Student: The target is an HNH endonuclease signature motif containing protein from Paenibacillaceae, possibly just one domain of it: MVKRDRNKYYDENRRNKKAAAFYHSKEWISIRLTAMIRDNYLCQNCLDVKRFVNADVVDHTLPISLRWDLRLTLNNLRSLCHACHNAKTAEDKRRYE

The starting binder is a nanobody, numbered sequentially along its chain rather than by an antibody scheme: QVQLQESGGGLVQPGGSLRLSCAASGSTFNILTMGWYRQDPGKGRELVALIFDSGITNYAGSVKGRFTISRDNAKNTVYLEMSSLKPEDTAVYYCNAVKLIGPTSAEAFWGQGTQVTVSS

The predicted pose of the binder on its target:
Amino acid sequence: MVKRDRNKYYDENRRNKKAAAFYHSKEWISIRLTAMIRDNYLCQNCLDVKRFVNADVVDHTLPISLRWDLRLTLNNLRSLCHACHNAKTAEDKRRYE
Amino acid sequence: QVQLQESGGGLVQPGGSLRLSCAASGSTFNILTMGWYRQDPGKGRELVALIFDSGITNYAGSVKGRFTISRDNAKNTVYLEMSSLKPEDTAVYYCNAVKLIGPTSAEAFWGQGTQVTVSS
């Protein structure tokens, strides 16, 4: 393992631990329910194409790794089904990494 | 088991001000996340403002700078101070409380609503 790969691994691990702590916070649990209620518990991407699919997660439109300051901002939250969330996660990797 | 009672709605002219109040009972108020929603006739419900137990706030873009959410934990009460009111603010306003019921789960509670009408 080269030194650069090891330093990148440690930096990603620290970011992952910070994100995990946030997703267990009382603030996140509260605002997640608030966002789900706002979104009528429906996947908003499916709704945009007139499909009624239940949401599974609340997603940050701008990822918290990019905009930590928007982690508790309702306008940066969007309820998605697993399929749309997975697609959005893959798109975020292409856009921001 | 959280019970919420709104008051302070009414008829007001454009540019006017109102203060909504919501009294909470049936749970420890200090740990609740409190909020205000509104619903126009024939439309979906819109989040207006949110205040965490920590005091951190969120506002809908349409009301930011005109509305202020606040809480008084001694009185178990959340407020919405509305200024520069517009006809578009006409709605039934609902108080909301979110209570954590487990390490990863929460429950929402609602008041019965108070009418705000902004008209000449």

How does it sit?

Tutor: All the structures and outcomes here are computed predictions, with no experimental check. The nanobody lies against a helical stretch of the target, from Lys26 to Ile37, and a loop running from Leu72 to Leu74.

In the binder's CDR1, Thr33 hydrogen-bonds to target Ser30. In CDR2, Leu50 meets target Ile31, and Phe52 rests against target Glu27, Ser30, Ile31 and Leu72. Binder Asp53 forms a salt bridge with target Lys26 but sits near the like-charged Glu27, while binder Asn58 hydrogen-bonds to the loop's backbone. From CDR3, Val98, Leu100 and Ala106 together cover target Lys26, Ile29, Ser30 and Leu33. The framework joins in too, with Tyr37 and Trp110 on target Ile37, and Leu47 on target Thr34 and Leu74.

Student: Each swap is in the binder, and is judged against the best design so far, the incumbent. What does glycine 102 to serine do?

Tutor: It is predicted to boost binding, and this design becomes the incumbent. Neither residue makes steady contact at this CDR3 position. Elsewhere, binder Leu32 settles onto target Lys26 and Ser30, while binder Thr33, Leu47 and Ala106 lose some packing. Serine is less flexible than glycine and may steady the loop, but no direct contact explains the result.

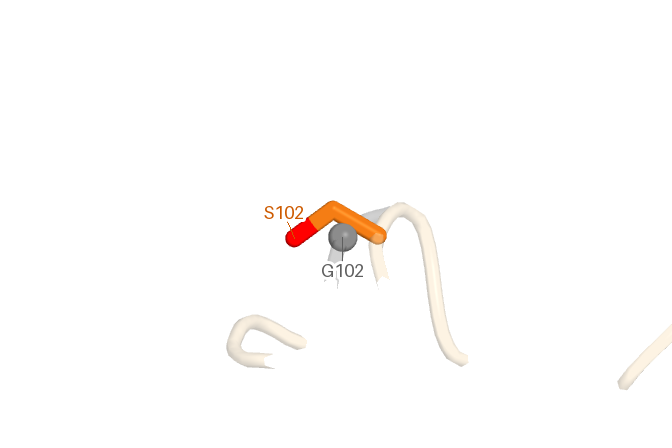
Glycine 102 to serine, with the old side chain gray and the new one orange; target residues, blue in these close-ups, are too distant to be drawn here. Dashes in these pictures mark polar contacts in a single prediction; only those that persist from model to model count as bonds in the text.

Student: What about phenylalanine 52 to tryptophan?

Tutor: That design is expected to be a weaker binder, so Phe52 stays. Tryptophan keeps the contacts with target Glu27, Ile31 and Leu72 and adds Ser30. However, binder Thr33 loses its hydrogen bond to Ser30, Asn58 loses its bond to the Leu72 backbone, and Leu47 leaves target Leu74. The larger ring probably nudges its neighbors out of place.

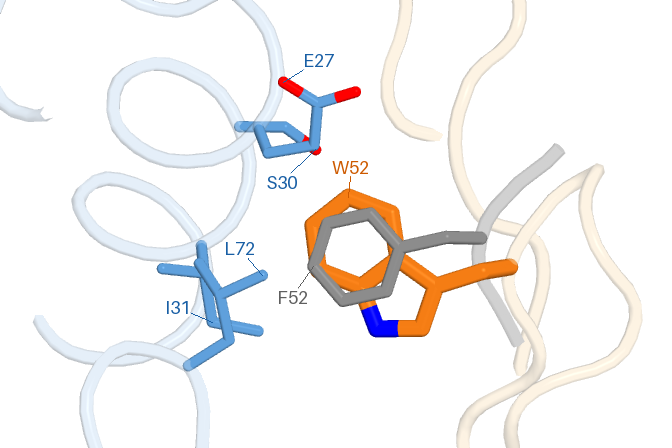
Phenylalanine 52 to tryptophan, with target Glu27, Ser30, Ile31 and Leu72.

Student: And aspartate 53 to glutamate?

Tutor: Predicted binding is about the same, and the incumbent stands. The longer side chain has no steady contact, giving up both the salt bridge to target Lys26 and the closeness to Glu27. Losing an attraction and a repulsion together may roughly cancel.

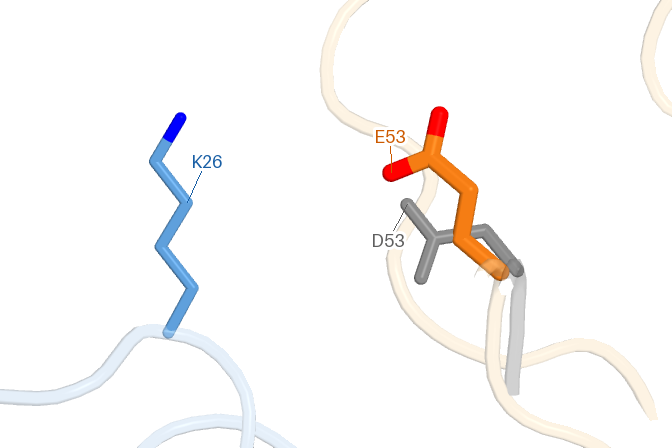
Aspartate 53 to glutamate, with target Lys26.

Student: How does leucine 50 to methionine fare?

Tutor: It is a predicted gain, and the swap is carried forward. In the incumbent, Leu50 touches only target Leu74, whereas methionine reaches Ile31 as well. Its flexible, unbranched chain seems suited to spanning the hydrophobic surface between helix and loop. Binder Leu47, Asn58 and Ala106 also pick up packing on target Thr34, Thr73 and Leu33 respectively, although binder Leu32 loses its contacts.

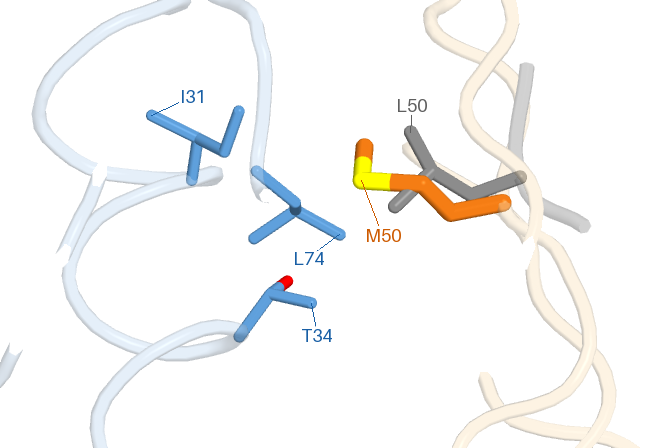
Leucine 50 to methionine, with target Ile31, Thr34 and Leu74.

Student: What happens with aspartate 53 to phenylalanine?

Tutor: The design is far less likely to bind, by the model, and Asp53 is retained. The ring lies against target Lys26 in place of the salt bridge, and the whole pose shifts. Binder Ser54 gains a hydrogen bond to target Glu27, but binder Tyr37, Leu47 and Met50 come away from target Ile37, Thr34 and Leu74. Since glutamate also loses the salt bridge without a predicted penalty, the likelier problem is a bulky hydrophobic ring at this charged spot.

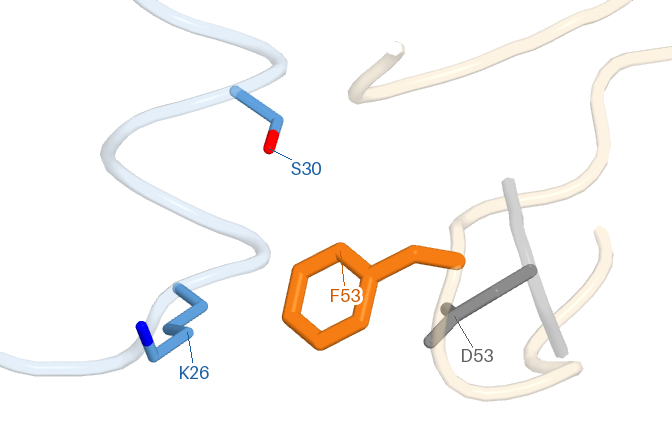
Aspartate 53 to phenylalanine, with target Lys26 and Ser30.

Student: Suppose we change phenylalanine 52 to lysine?

Tutor: That is a large predicted loss, so the incumbent holds. The model cannot place this design with confidence, leaving no new contacts to read. Lysine might seem a partner for target Glu27, but the phenylalanine also covers Ile31 and Leu72, and burying a charge against them is probably costly.

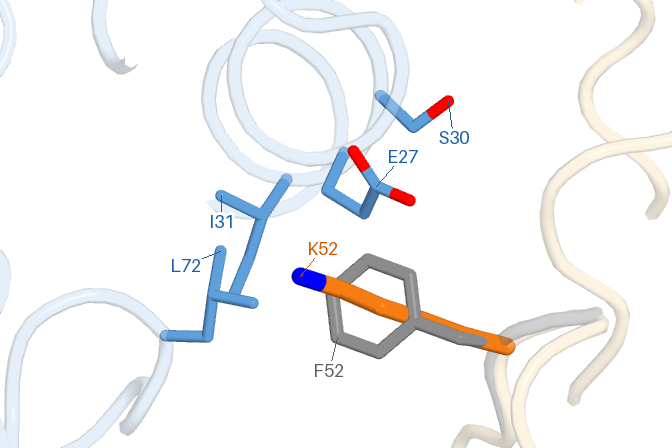
Phenylalanine 52 to lysine, laid onto the incumbent's pose, with target Glu27, Ser30, Ile31 and Leu72.

Student: What of threonine 33 to isoleucine?

Tutor: This one is expected to be a stronger binder and takes over as the incumbent. By this stage Thr33 only grazes target Ser30, while isoleucine sits against both Ser30 and Ile31. It keeps threonine's branched shape but offers more hydrocarbon, which plausibly suits Ile31. Binder Leu32 returns to target Lys26 and Ser30. Meanwhile binder Leu47 leaves target Thr34, and Asp53 loses both its salt bridge and its proximity to Glu27, another sign that the bridge is dispensable.

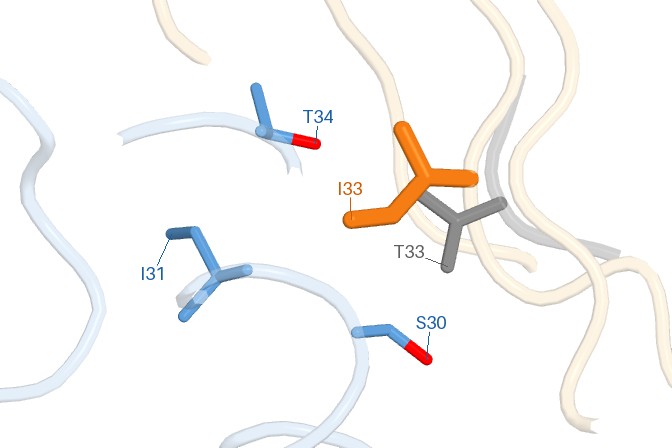
Threonine 33 to isoleucine, with target Ser30, Ile31 and Thr34.

Student: And phenylalanine 52 to methionine?

Tutor: The prediction is essentially level, so Phe52 remains. Methionine keeps target Glu27 but not Ile31 or Leu72, and binder Leu47 gains a contact with target Arg38. Taken with tryptophan and lysine, this suggests the position accepts an uncharged, hydrophobic side chain no bulkier than phenylalanine, aromatic or not.

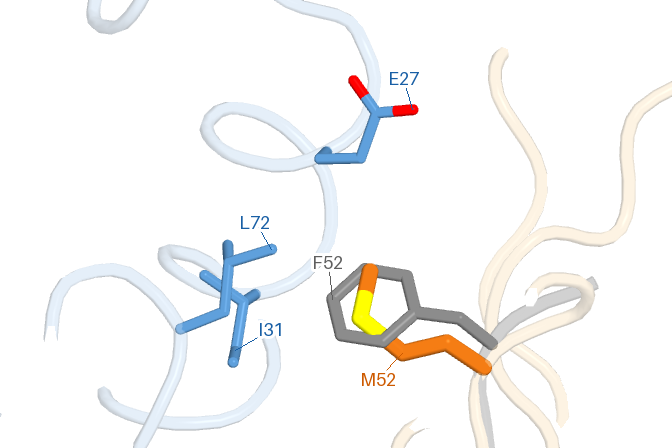
Phenylalanine 52 to methionine, with target Glu27, Ile31 and Leu72.

Student: What does alanine 108 to serine do?

Tutor: It leaves predicted binding much as it is and is not adopted. Either residue at this CDR3 position just brushes target Leu33 and Ile37, and the added hydroxyl finds no partner.

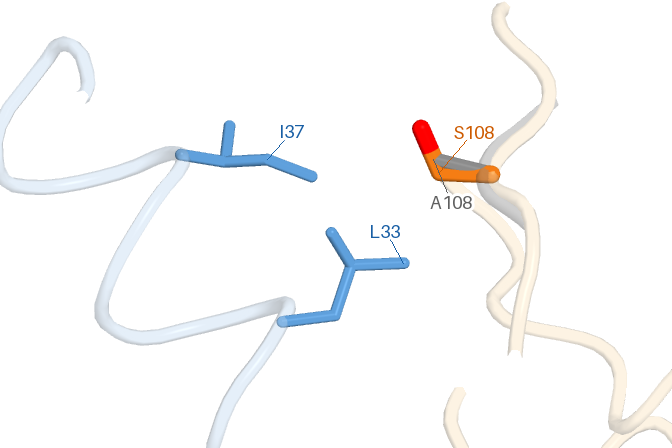
Alanine 108 to serine, with target Leu33 and Ile37.

Student: How about proline 103 to histidine?

Tutor: No real change is predicted, and the proline stays. Both residues have only glancing contact with target His24 and Ile29, so this part of CDR3 seems to lie at the margin of the interface.

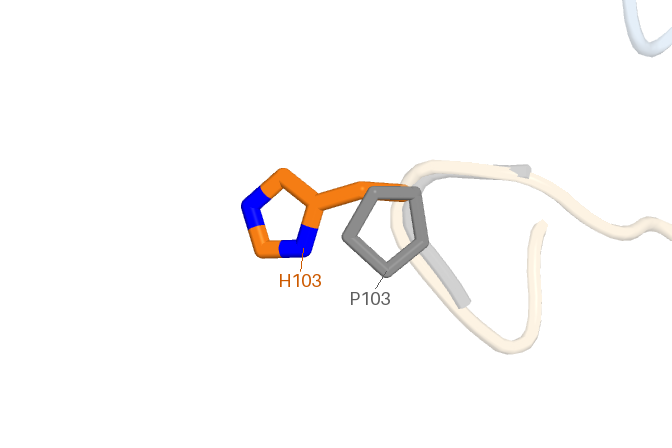
Proline 103 to histidine, with no target residue near enough to draw.

Student: And serine 105 to tyrosine?

Tutor: The design is about as likely to bind as the incumbent, by the model, and does not replace it. Despite its size, tyrosine merely skims target Ile29, as serine does.

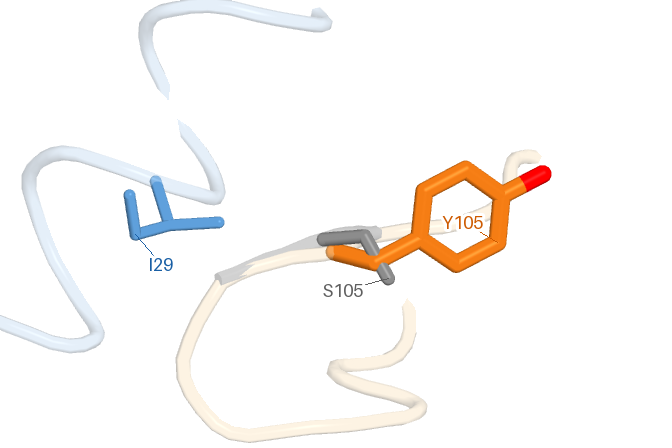
Serine 105 to tyrosine, with target Ile29.

Student: What comes of leucine 100 to phenylalanine?

Tutor: It is a predicted tie, so Leu100 is kept. The ring covers the same target residues, Lys26 and Ile29. Binder Asn30 gains a hydrogen bond to Lys26, and binder Val98 and Ala106 gain packing on target Leu33 and Ile29. Either hydrophobic side chain appears to serve, and a longer set of contacts need not mean stronger predicted binding.

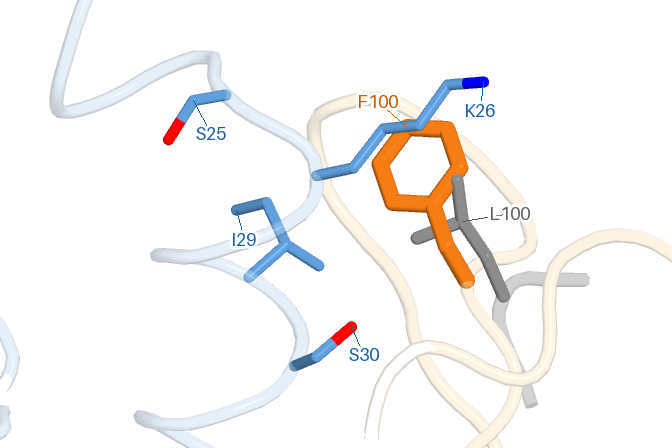
Leucine 100 to phenylalanine, with target Ser25, Lys26, Ile29 and Ser30.

Student: What about asparagine 58 to leucine?

Tutor: That is predicted to diminish binding sharply, and Asn58 stays. No reliable pose emerges. In the incumbent, the asparagine hydrogen-bonds to the backbone of target Leu72 and Leu74 and rests against Thr73 and Leu74. Leucine is similar in size but its side chain cannot make those bonds, so the amide is probably what anchors the nanobody to this loop.

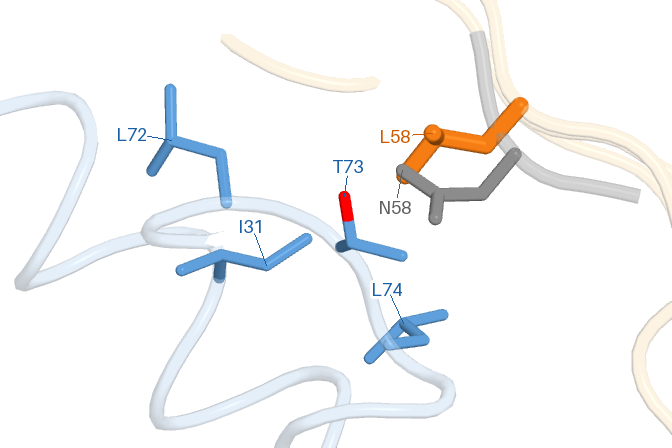
Asparagine 58 to leucine, with target Ile31, Leu72, Thr73 and Leu74.

Student: How does serine 105 to isoleucine turn out?

Tutor: Expected binding hardly moves, and the incumbent stands. Isoleucine also only skims target Ile29, though neighboring binder Ala106 gains packing on Ile29 and Leu33. With serine, tyrosine and isoleucine all alike, position 105 seems to contribute little.

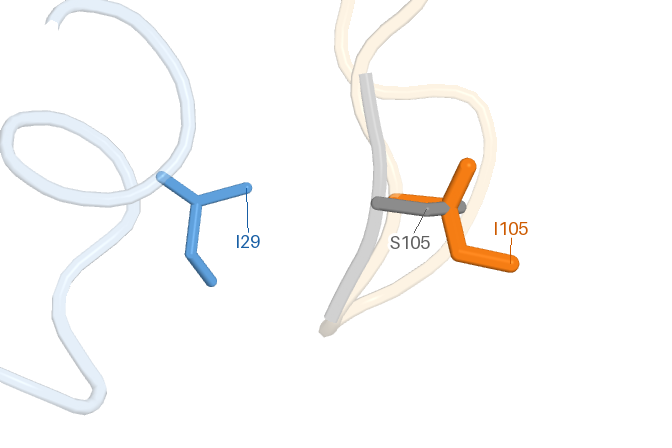
Serine 105 to isoleucine, with target Ile29.

Student: And valine 98 to isoleucine?

Tutor: There is neither a predicted gain nor a loss, so Val98 remains. Valine sits on target Ser30, and the extra carbon extends the contact to Leu33. There seems to be room for it but no clear reward.

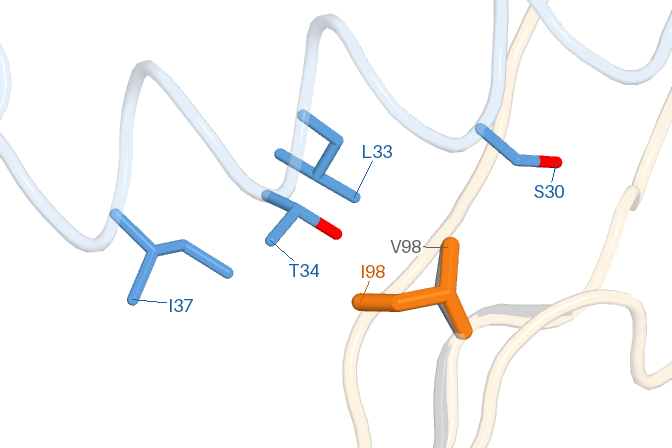
Valine 98 to isoleucine, with target Ser30, Leu33, Thr34 and Ile37.

Student: What does threonine 104 to glutamate do?

Tutor: Predicted binding holds steady, and the swap is left behind. Both residues make only slight contact with target Ile29. The new charge forms no salt bridge and presumably stays in solvent.

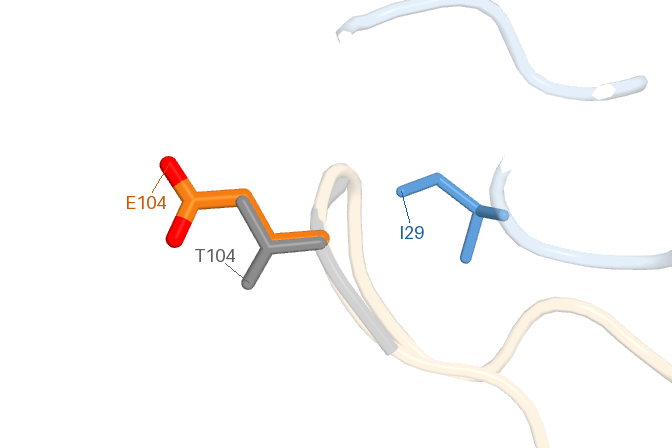
Threonine 104 to glutamate, with target Ile29.

Student: What happens with proline 103 to leucine?

Tutor: The design is less likely to bind, by the model, so Pro103 stays. Leucine still grazes target Ile29 and loses the faint touch on His24. So small a difference does not really explain the outcome. Nor does losing proline's rigidity alone, since histidine is tolerated here.

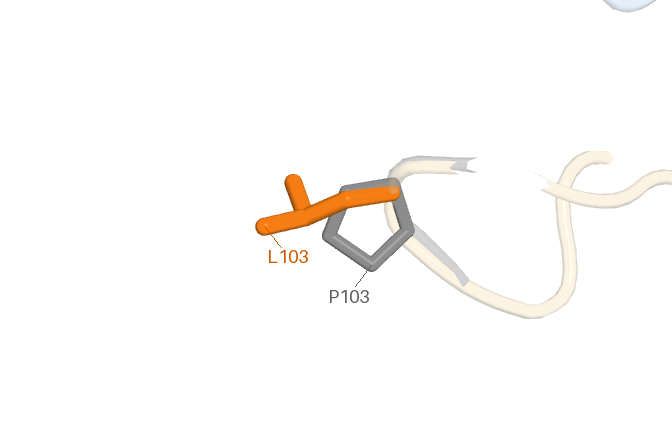
Proline 103 to leucine, with no target residue near enough to draw.

Student: And leucine 32 to phenylalanine?

Tutor: It is expected to be a much weaker binder, and the incumbent is unchanged. Leu32, in CDR1, fits against target Lys26 and Ser30, but with phenylalanine the model finds no trustworthy arrangement of the complex. The rigid ring may be too large for the space beside the helix, though without a pose that is only a guess.

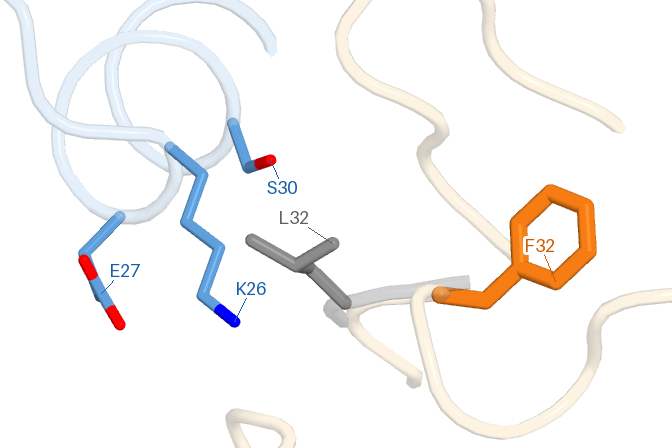
Leucine 32 to phenylalanine, laid onto the incumbent's pose, with target Lys26, Glu27 and Ser30.

Student: What about glutamate 107 to tyrosine?

Tutor: The predicted result is a draw, and Glu107 is retained. Charged or aromatic, this CDR3 residue scarcely reaches target Leu33, so its chemistry appears to matter little.

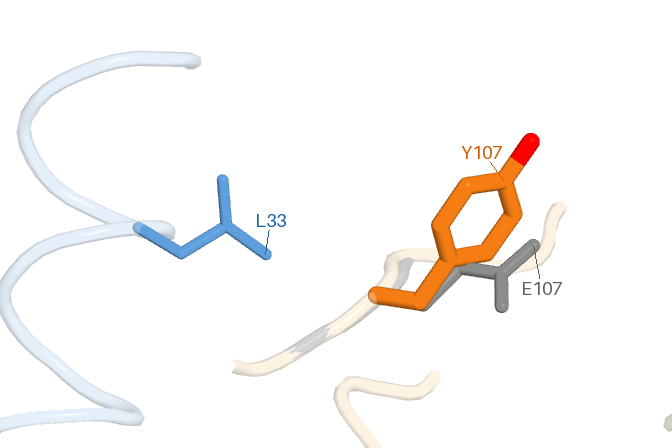
Glutamate 107 to tyrosine, with target Leu33.

Student: Which design is best overall?

Tutor: The one combining glycine 102 to serine, leucine 50 to methionine and threonine 33 to isoleucine. It is expected to be a much stronger binder than the starting design, and its interface is predicted with confidence.

Its sequence is: QVQLQESGGGLVQPGGSLRLSCAASGSTFNILIMGWYRQDPGKGRELVAMIFDSGITNYAGSVKGRFTISRDNAKNTVYLEMSSLKPEDTAVYYCNAVKLISPTSAEAFWGQGTQVTVSS

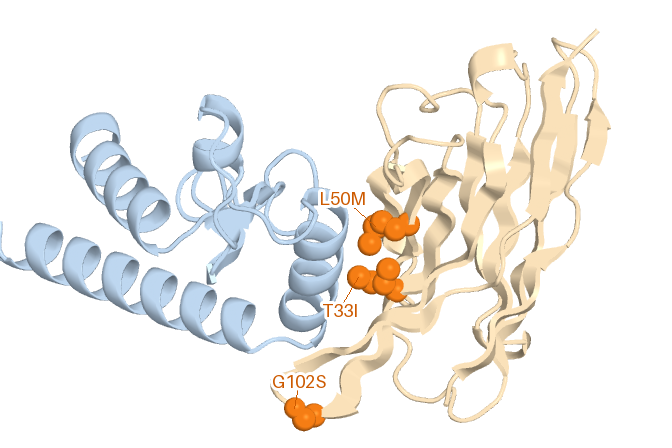
The whole final complex, with the target pale blue, the binder pale orange and the side chains that differ from the start as orange spheres.

Student: So what does this target want from a binder?

Tutor: The predictions favor hydrophobic cover around target Ile31, supplied by isoleucine at binder position 33, methionine at 50 and phenylalanine at 52, where methionine is also tolerated. They favor asparagine at 58, whose amide bonds to the backbone of target Leu72 and Leu74. Along the helix, binder Leu32 fits against target Lys26 and Ser30, position 98 takes valine or isoleucine, and position 100 takes leucine or phenylalanine. Framework Tyr37 and Trp110 cover target Ile37, and Leu47 meets Leu74, though no swap tests them.

In CDR3, serine is favored over glycine at 102 despite making no steady contact, while the swaps at 104, 105, 107 and 108 make little difference. The salt bridge to target Lys26 appears optional. The predictions argue against phenylalanine at 32 or 53, lysine or tryptophan at 52, and leucine at 58 or 103.